# A Minibinder Interface on an Impact N-terminal Domain-Containing Protein

A lysine near the end of a target helix stands out in this site, surrounded by side chains of the starting 64-residue minibinder. The target is the Impact N-terminal domain-containing protein from the Terrabacteria group.

Target sequence: MYIIDKNAENEIIIKKSRFITKLYYIENTNKVNDIINELKKEYKKCTHICYSYIIGPNAKAVDDGEPSGTAGKPILNVLQKKDMTNVLCVVIRYFGGIKLGAGGLVRAYTKSASEVIKLVNLIEK

Starting binder sequence: MTEAERAFRNSPFFAVLSLLFAVLERRRRAGRRGNRRYYEREIRFLYRLQERLAPIADALYEAQ

This is the structural model for those sequences.
Amino acid sequence: MYIIDKNAENEIIIKKSRFITKLYYIENTNKVNDIINELKKEYKKCTHICYSYIIGPNAKAVDDGEPSGTAGKPILNVLQKKDMTNVLCVVIRYFGGIKLGAGGLVRAYTKSASEVIKLVNLIEK
Amino acid sequence: MTEAERAFRNSPFFAVLSLLFAVLERRRRAGRRGNRRYYEREIRFLYRLQERLAPIADALYEAQ
């Protein structure tokens, strides 16, 4: 299993929507709500704040108003594919005026998580 | 739930997304005992299938 060596962030643009992804090292679930609440204050006009985490045996995926299964699960699948733990991945979306279909959303959230992870080193735990 | 949401959630695309999650979870729980080469092959196949089904899912449910 792998942990990240540092927190990171990245932004991608798909059909004029901005997807801002933030990757956090976390040791327990107690901090997740605090991080999400702080991001809600920082990104007040965003459309969605979707996220997934893995901490040992515990995993969670949150769509935050995106169609069920189109955001949190794609993010979580990326974290699991890379065999990661102690990680929270948050994707903040600003809708850009051009609709993505459900398949497009799954691809956008998958790419958002994949791209931010390229900015860190994975360290064997 | 709308008819479009129901059609999406019943689609082959959503099934593949769910299977991918299940395979990844099974791999995670198997740990060092798991056949990782088998899991990697299955995961690669499911992601490719997801890509091929994405336009169909878009047609079923145009989201924001």

That lysine is Lys81, and the site extends from it to the target's glycine-rich stretch at Gly101 to Gly104. Every structure and every verdict on binding comes from prediction, not measurement. Each trial makes one or two swaps in the parent sequence, the best binder so far, which is replaced only when a variant ranks higher.

## The Lys81 patch and the first binder helix

The first trial, Arg27Lys, replaces an arginine that lies against target Lys81 and hydrogen-bonds to the backbone of Gln80 and Lys81. Predicted affinity is essentially unchanged. The new lysine only grazes Lys81, suggesting that those hydrogen bonds contribute little.

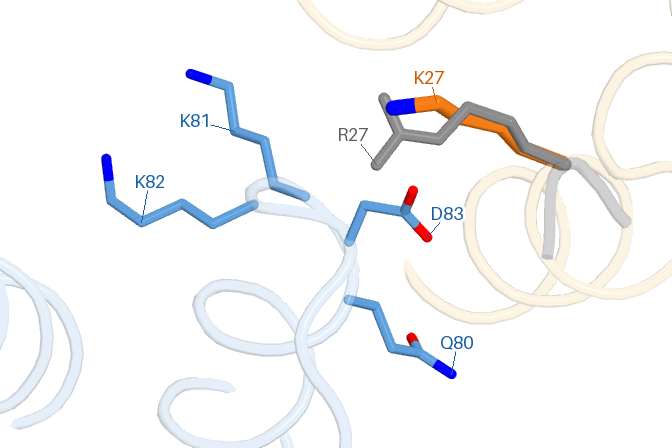
Arg27Lys beside target Gln80 to Asp83, with the old side chain gray, the new one orange and target residues blue. Dashes in these pictures mark polar contacts in a single prediction; some don't hold up in repeat predictions, and the text doesn't count them.

Arg27Glu reverses the charge of the same arginine beside target Gln80 and Lys81. The variant ranks about level with the parent sequence. Glu27 makes no lasting target contact, while the binder's tail gains backbone hydrogen bonds to target Leu100 and Gly101. The arginine again appears dispensable.

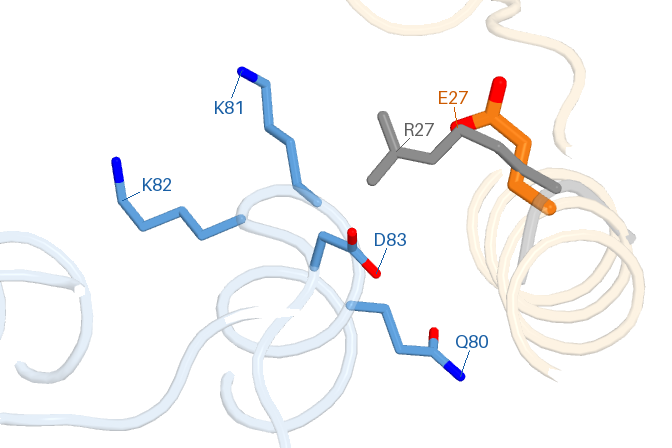
Arg27Glu beside target Gln80 to Asp83.

Phe21Ile and Leu24Tyr together alter a ring touching target Leu76 and a leucine resting on target Asn77, Gln80 and Lys81. The modelled interaction gets weaker. Tyr24 keeps those partners and Ile21 adds target Lys73, Asn77 and Gln80, but binder Leu17, Glu25 and Arg27 lose contacts. The helix may sit less well, though neither swap can be singled out.

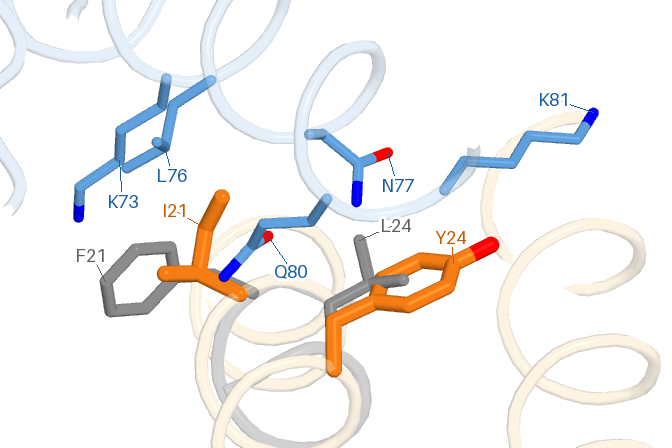
Phe21Ile and Leu24Tyr with target Lys73, Leu76, Asn77, Gln80 and Lys81.

In the first binder helix, Phe8Asn removes a ring that packs against target Thr70 and Ala102. Predicted affinity decreases sharply. The binder can no longer be placed reliably, plausibly because a small polar amide cannot cover the surface the ring occupies.

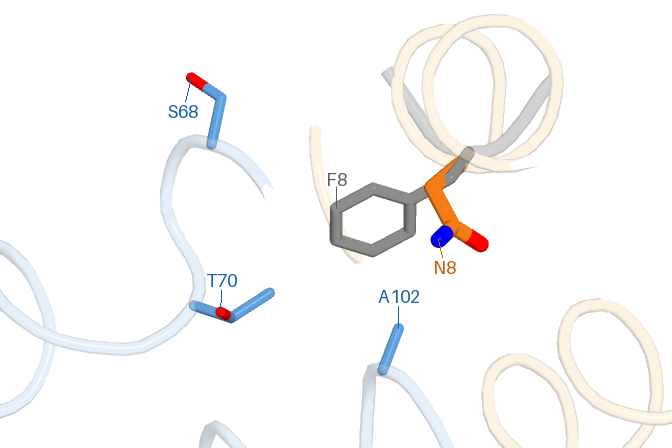
Phe8Asn with target Ser68, Thr70 and Ala102.

Glu25Gln neutralizes a glutamate that hydrogen-bonds to target Gln80. The variant ranks higher and becomes the parent sequence. Gln25 only brushes Gln80, so the contacts do not explain the gain. One possibility is that a neutral amide costs less to shield from water than a carboxylate.

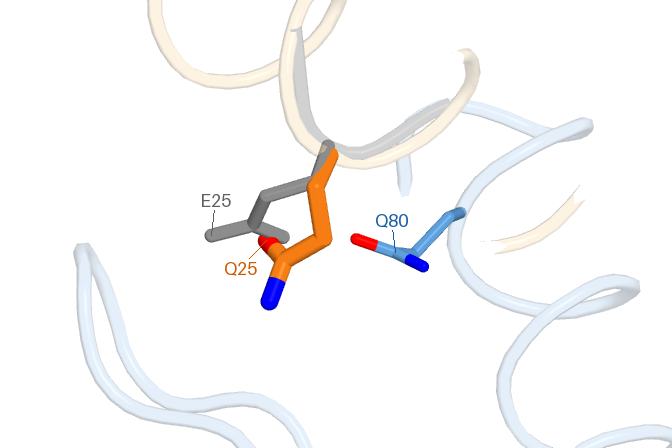
Glu25Gln beside target Gln80.

Leu24Gln changes the leucine on target Asn77, Gln80 and Lys81, while Tyr47Thr shortens a third-helix residue that also touches Lys81. The modelled interaction gets much weaker, and no dependable arrangement emerges. Both swaps remove nonpolar surface around the lysine's hydrocarbon stem, so either could be responsible.

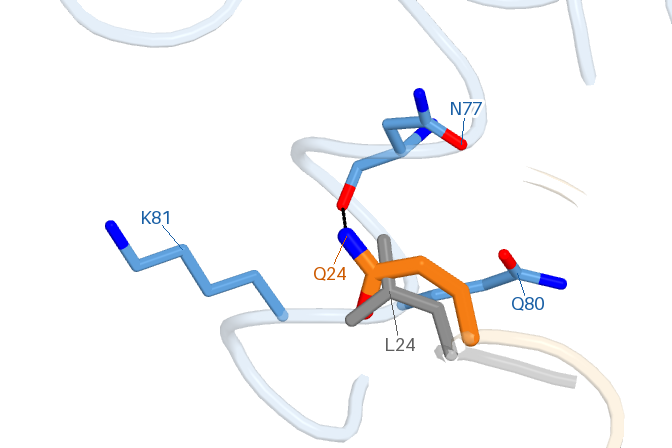
Leu24Gln with target Asn77, Gln80 and Lys81.

Phe8His puts a smaller, polar ring in place of the one on target Thr70 and Ala102. Predicted affinity holds roughly steady, and Phe8 stays. His8 touches target Pro67 and hydrogen-bonds to the backbone of Ser68, which binder Glu5 also engages. These new contacts may offset the lost packing in this particular sequence.

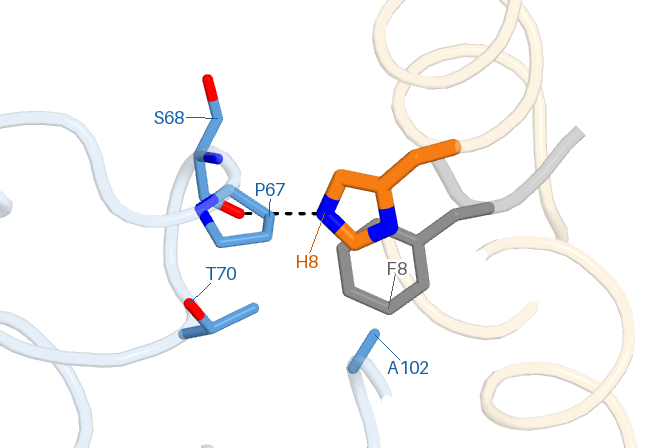
Phe8His with target Pro67, Ser68, Thr70 and Ala102.

## The charged flanks and the binder's tail

Leu24Glu places an acid where leucine meets target Asn77, Gln80 and Lys81, and Arg28Ala trims an arginine that touches target Met1 and hydrogen-bonds to the Gly56 backbone. The pair ranks far lower, with no trustworthy model of the complex. Burying a charge and losing the arginine's reach are both plausible causes.

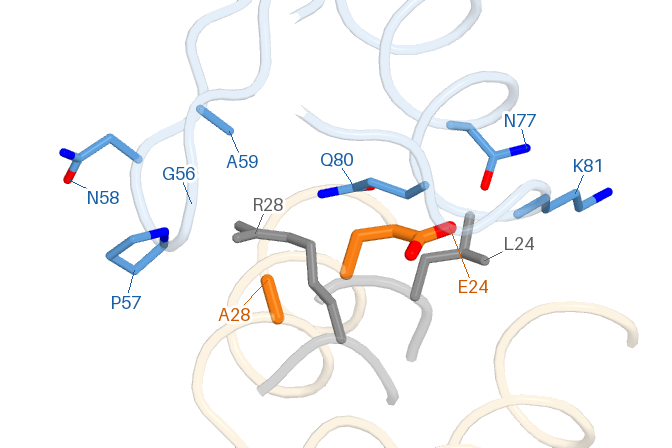
Arg28Ala and Leu24Glu with target Gly56 to Ala59, Asn77, Gln80 and Lys81.

On the third binder helix, Glu51Phe replaces a glutamate that lies against target Arg107 and forms a salt bridge with it. The swap is expected to reduce affinity greatly. The binder's placement becomes uncertain, probably because a bulky neutral ring offers the arginine no countercharge.

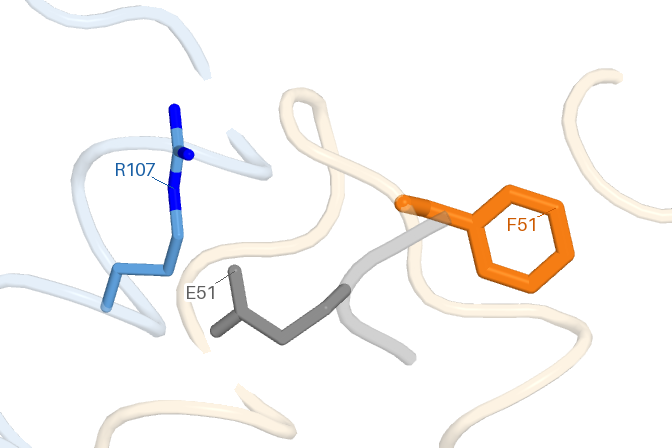
Glu51Phe, laid onto the earlier design's pose, beside target Arg107.

Arg28Val alone changes the arginine that reaches target Met1 and the Gly56 backbone. Predicted affinity decreases steeply, and the complex has no well-defined geometry. This isolates position 28 as sensitive, likely because valine, like alanine, lacks both the length and the side-chain hydrogen-bond donors of arginine.

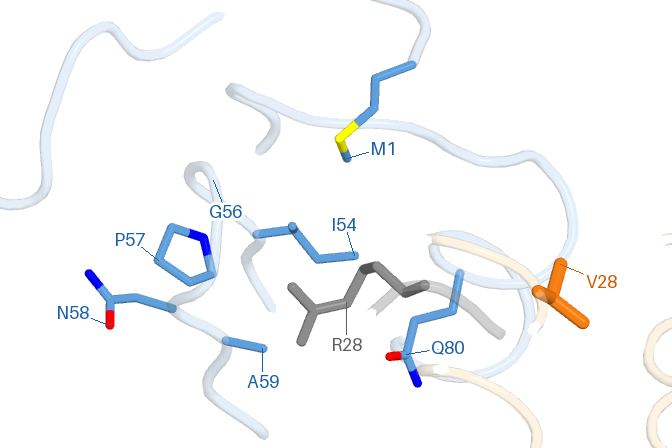
Arg28Val, laid onto the earlier design's pose, with target Met1, Ile54, Gly56 to Ala59 and Gln80.

Ser18Arg enlarges a serine that skims target Lys73, and Arg27Val removes the arginine's bonds to the target backbone at Gln80 and Lys81. The variant ranks far lower and cannot be positioned with confidence. Arg18 may repel Lys73, or branched valine may suit the helix less than the lysine and glutamate tolerated at position 27.

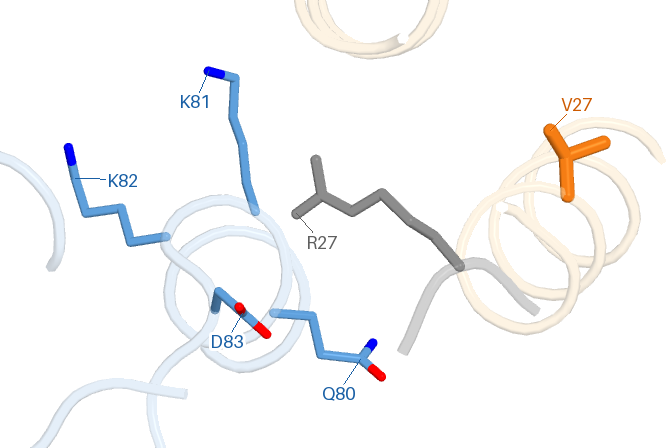
Arg27Val, laid onto the earlier design's pose, beside target Gln80 to Asp83.

At the binder's C-terminus, Gln64Phe alters a residue that rests on target Phe95 and hydrogen-bonds through its backbone to target Arg93. The modelled interaction gets weaker. Phe64 makes only glancing contact with target His48, Arg93 and Phe95, and binder Asp58 loses its bond to the target's Ala102 backbone. The ring may unseat the tail.

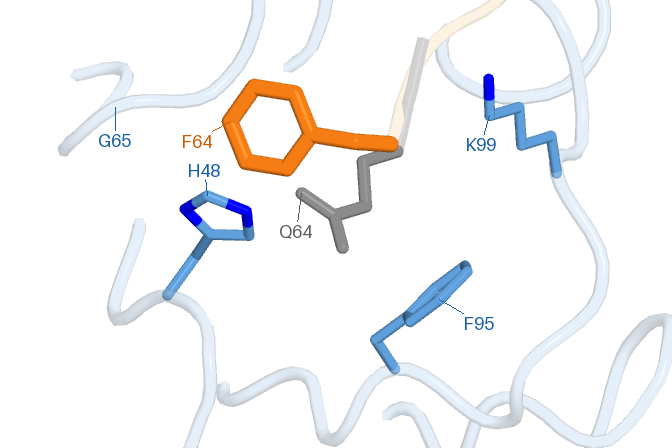
Gln64Phe with target His48, Gly65, Phe95 and Lys99.

## The Gly103 surface and the Lys73 helix

Phe13His changes the ring covering target Gly103 and Val106. A large decrease in predicted affinity follows. His13 retains only Val106, and binder Glu51 loses its salt bridge to target Arg107. Glycine leaves a flat, exposed surface that the larger, nonpolar ring probably covers better.

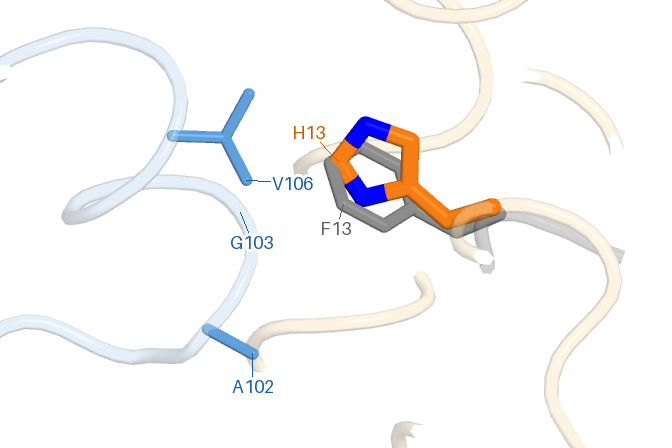
Phe13His with target Ala102, Gly103 and Val106.

Phe21Thr exchanges a ring, now touching target Lys73 and Leu76, for a small hydroxyl-bearing side chain. The swap is expected to enhance affinity and is carried forward. Thr21 hydrogen-bonds to target Asn77, while binder Ser18 and the Gln25 backbone gain bonds to target Lys73 and Gln80, respectively. Less bulk may let these polar groups meet.

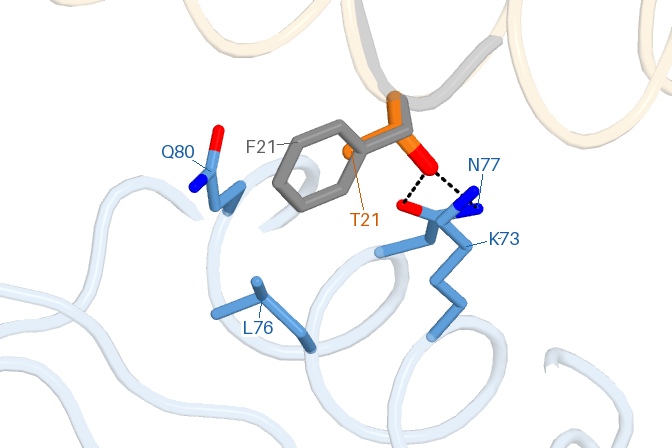
Phe21Thr with target Lys73, Leu76, Asn77 and Gln80.

Thr21Glu replaces the threonine bonded to target Asn77, and Ala54Trp enlarges an alanine lying on target Gly103. The modelled interaction gets much weaker. Glu21 forms a salt bridge with target Lys73, and Trp54 touches target Gly103 and Arg107, but the Asn77 bond disappears. Either larger residue might disturb the close fit despite its new contacts.

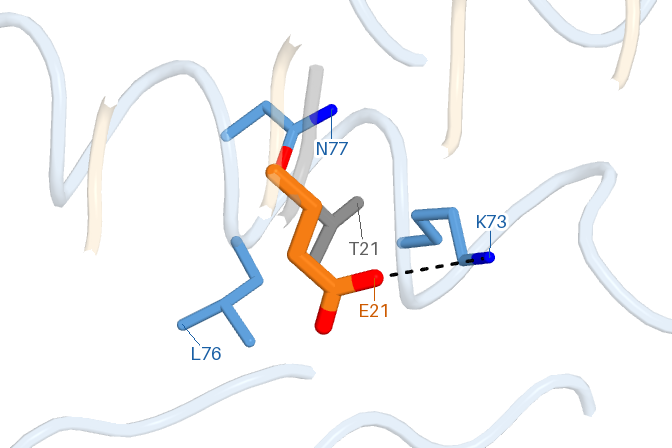
Thr21Glu with target Lys73, Leu76 and Asn77.

Phe8His returns in a parent sequence that now carries Thr21, again replacing the ring on target Thr70 and Ala102. This time it ranks far lower. His8 bonds to the target's Ser68 backbone without the Pro67 packing seen earlier, and binder Leu17 and Ala54 lose contacts. Tolerance of histidine here seems to depend on the rest of the interface.

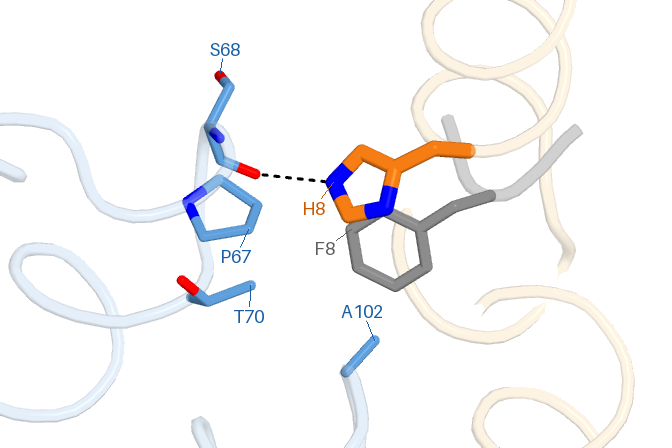
Phe8His with target Pro67, Ser68, Thr70 and Ala102.

Ser18Asn changes a hydrogen-bond partner of target Lys73, and Gln50Leu replaces a glutamine in faint contact with target Val106. Predicted affinity increases, and both swaps enter the parent sequence. Asn18 keeps the Lys73 bond, while Leu50 has no persistent target partner. The contacts do not explain the improvement, and neither swap can be credited alone.

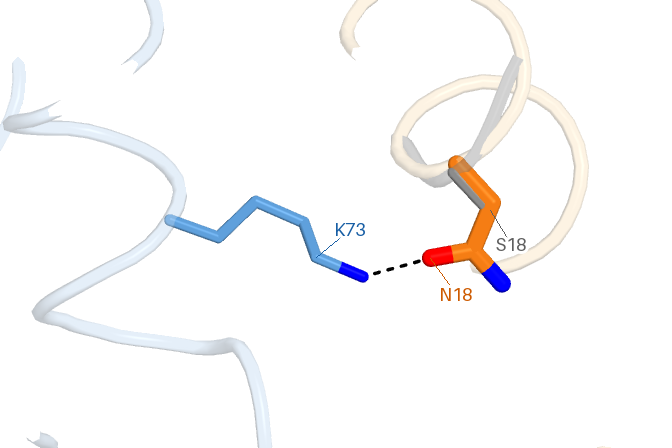
Ser18Asn beside target Lys73.

Leu24Tyr, now on its own, enlarges the leucine against target Asn77, Gln80 and Lys81. It is expected to reduce affinity substantially. Tyr24 keeps the same neighbors, but binder Leu20, Arg27 and Glu51 lose packing against target Asn77, Lys81 and Arg107, respectively. The ring may act as a wedge where leucine fits closely.

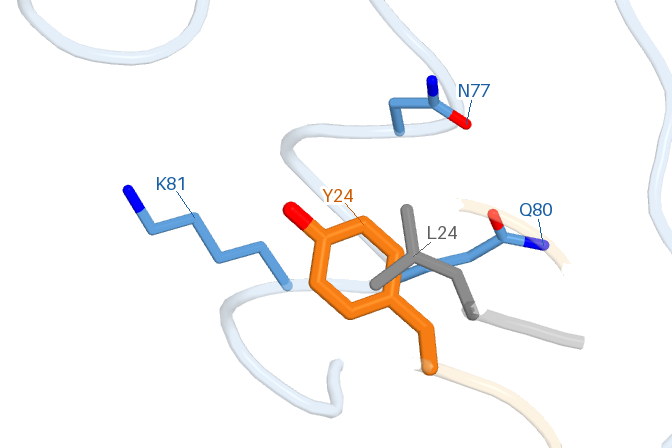
Leu24Tyr with target Asn77, Gln80 and Lys81.

## The interface as a whole

The best design carries Ser18Asn, Phe21Thr, Glu25Gln and Gln50Leu. It ranks far higher than the starting binder, and its interface is predicted with confidence.

Final binder sequence: MTEAERAFRNSPFFAVLNLLTAVLQRRRRAGRRGNRRYYEREIRFLYRLLERLAPIADALYEAQ

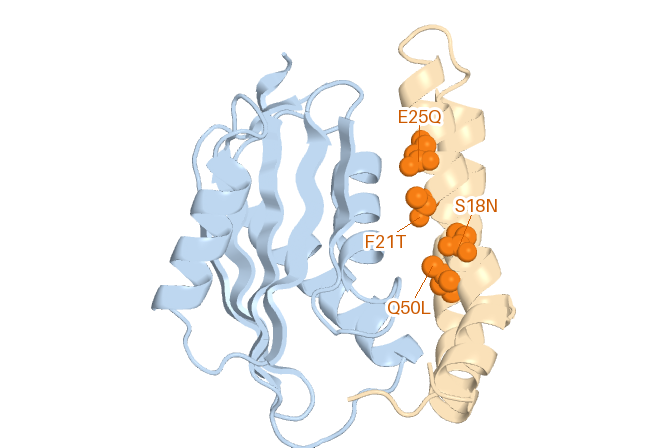
The final complex, with the target pale blue, the binder pale orange and side chains that differ from the start as orange spheres.

The predictions favor well-fitted nonpolar side chains at three binder positions: Phe8 on target Thr70 and Ala102, Phe13 on target Gly103 and Val106, and Leu24 among target Asn77, Gln80 and Lys81. On the flanks, they favor a long hydrogen-bond donor, Arg28, reaching the target backbone, an acid, Glu51, facing target Arg107, and glutamine over phenylalanine at position 64. Binder Asp58 bonds to the target backbone from Ala102 to Gly104, although no trial tests it.

Along the target helix from Lys73 to Gln80, the preferred binder partners at positions 21 and 25 are neutral and polar, threonine and glutamine, while Asn18 is supported only together with Leu50. Position 27 accepts lysine or glutamate. The predictions argue against making Phe8 or Phe13 smaller and polar, enlarging Leu24, shortening Arg28 or replacing Glu51 with a nonpolar ring, and against assuming that a swap tolerated in one parent sequence will be tolerated in the next.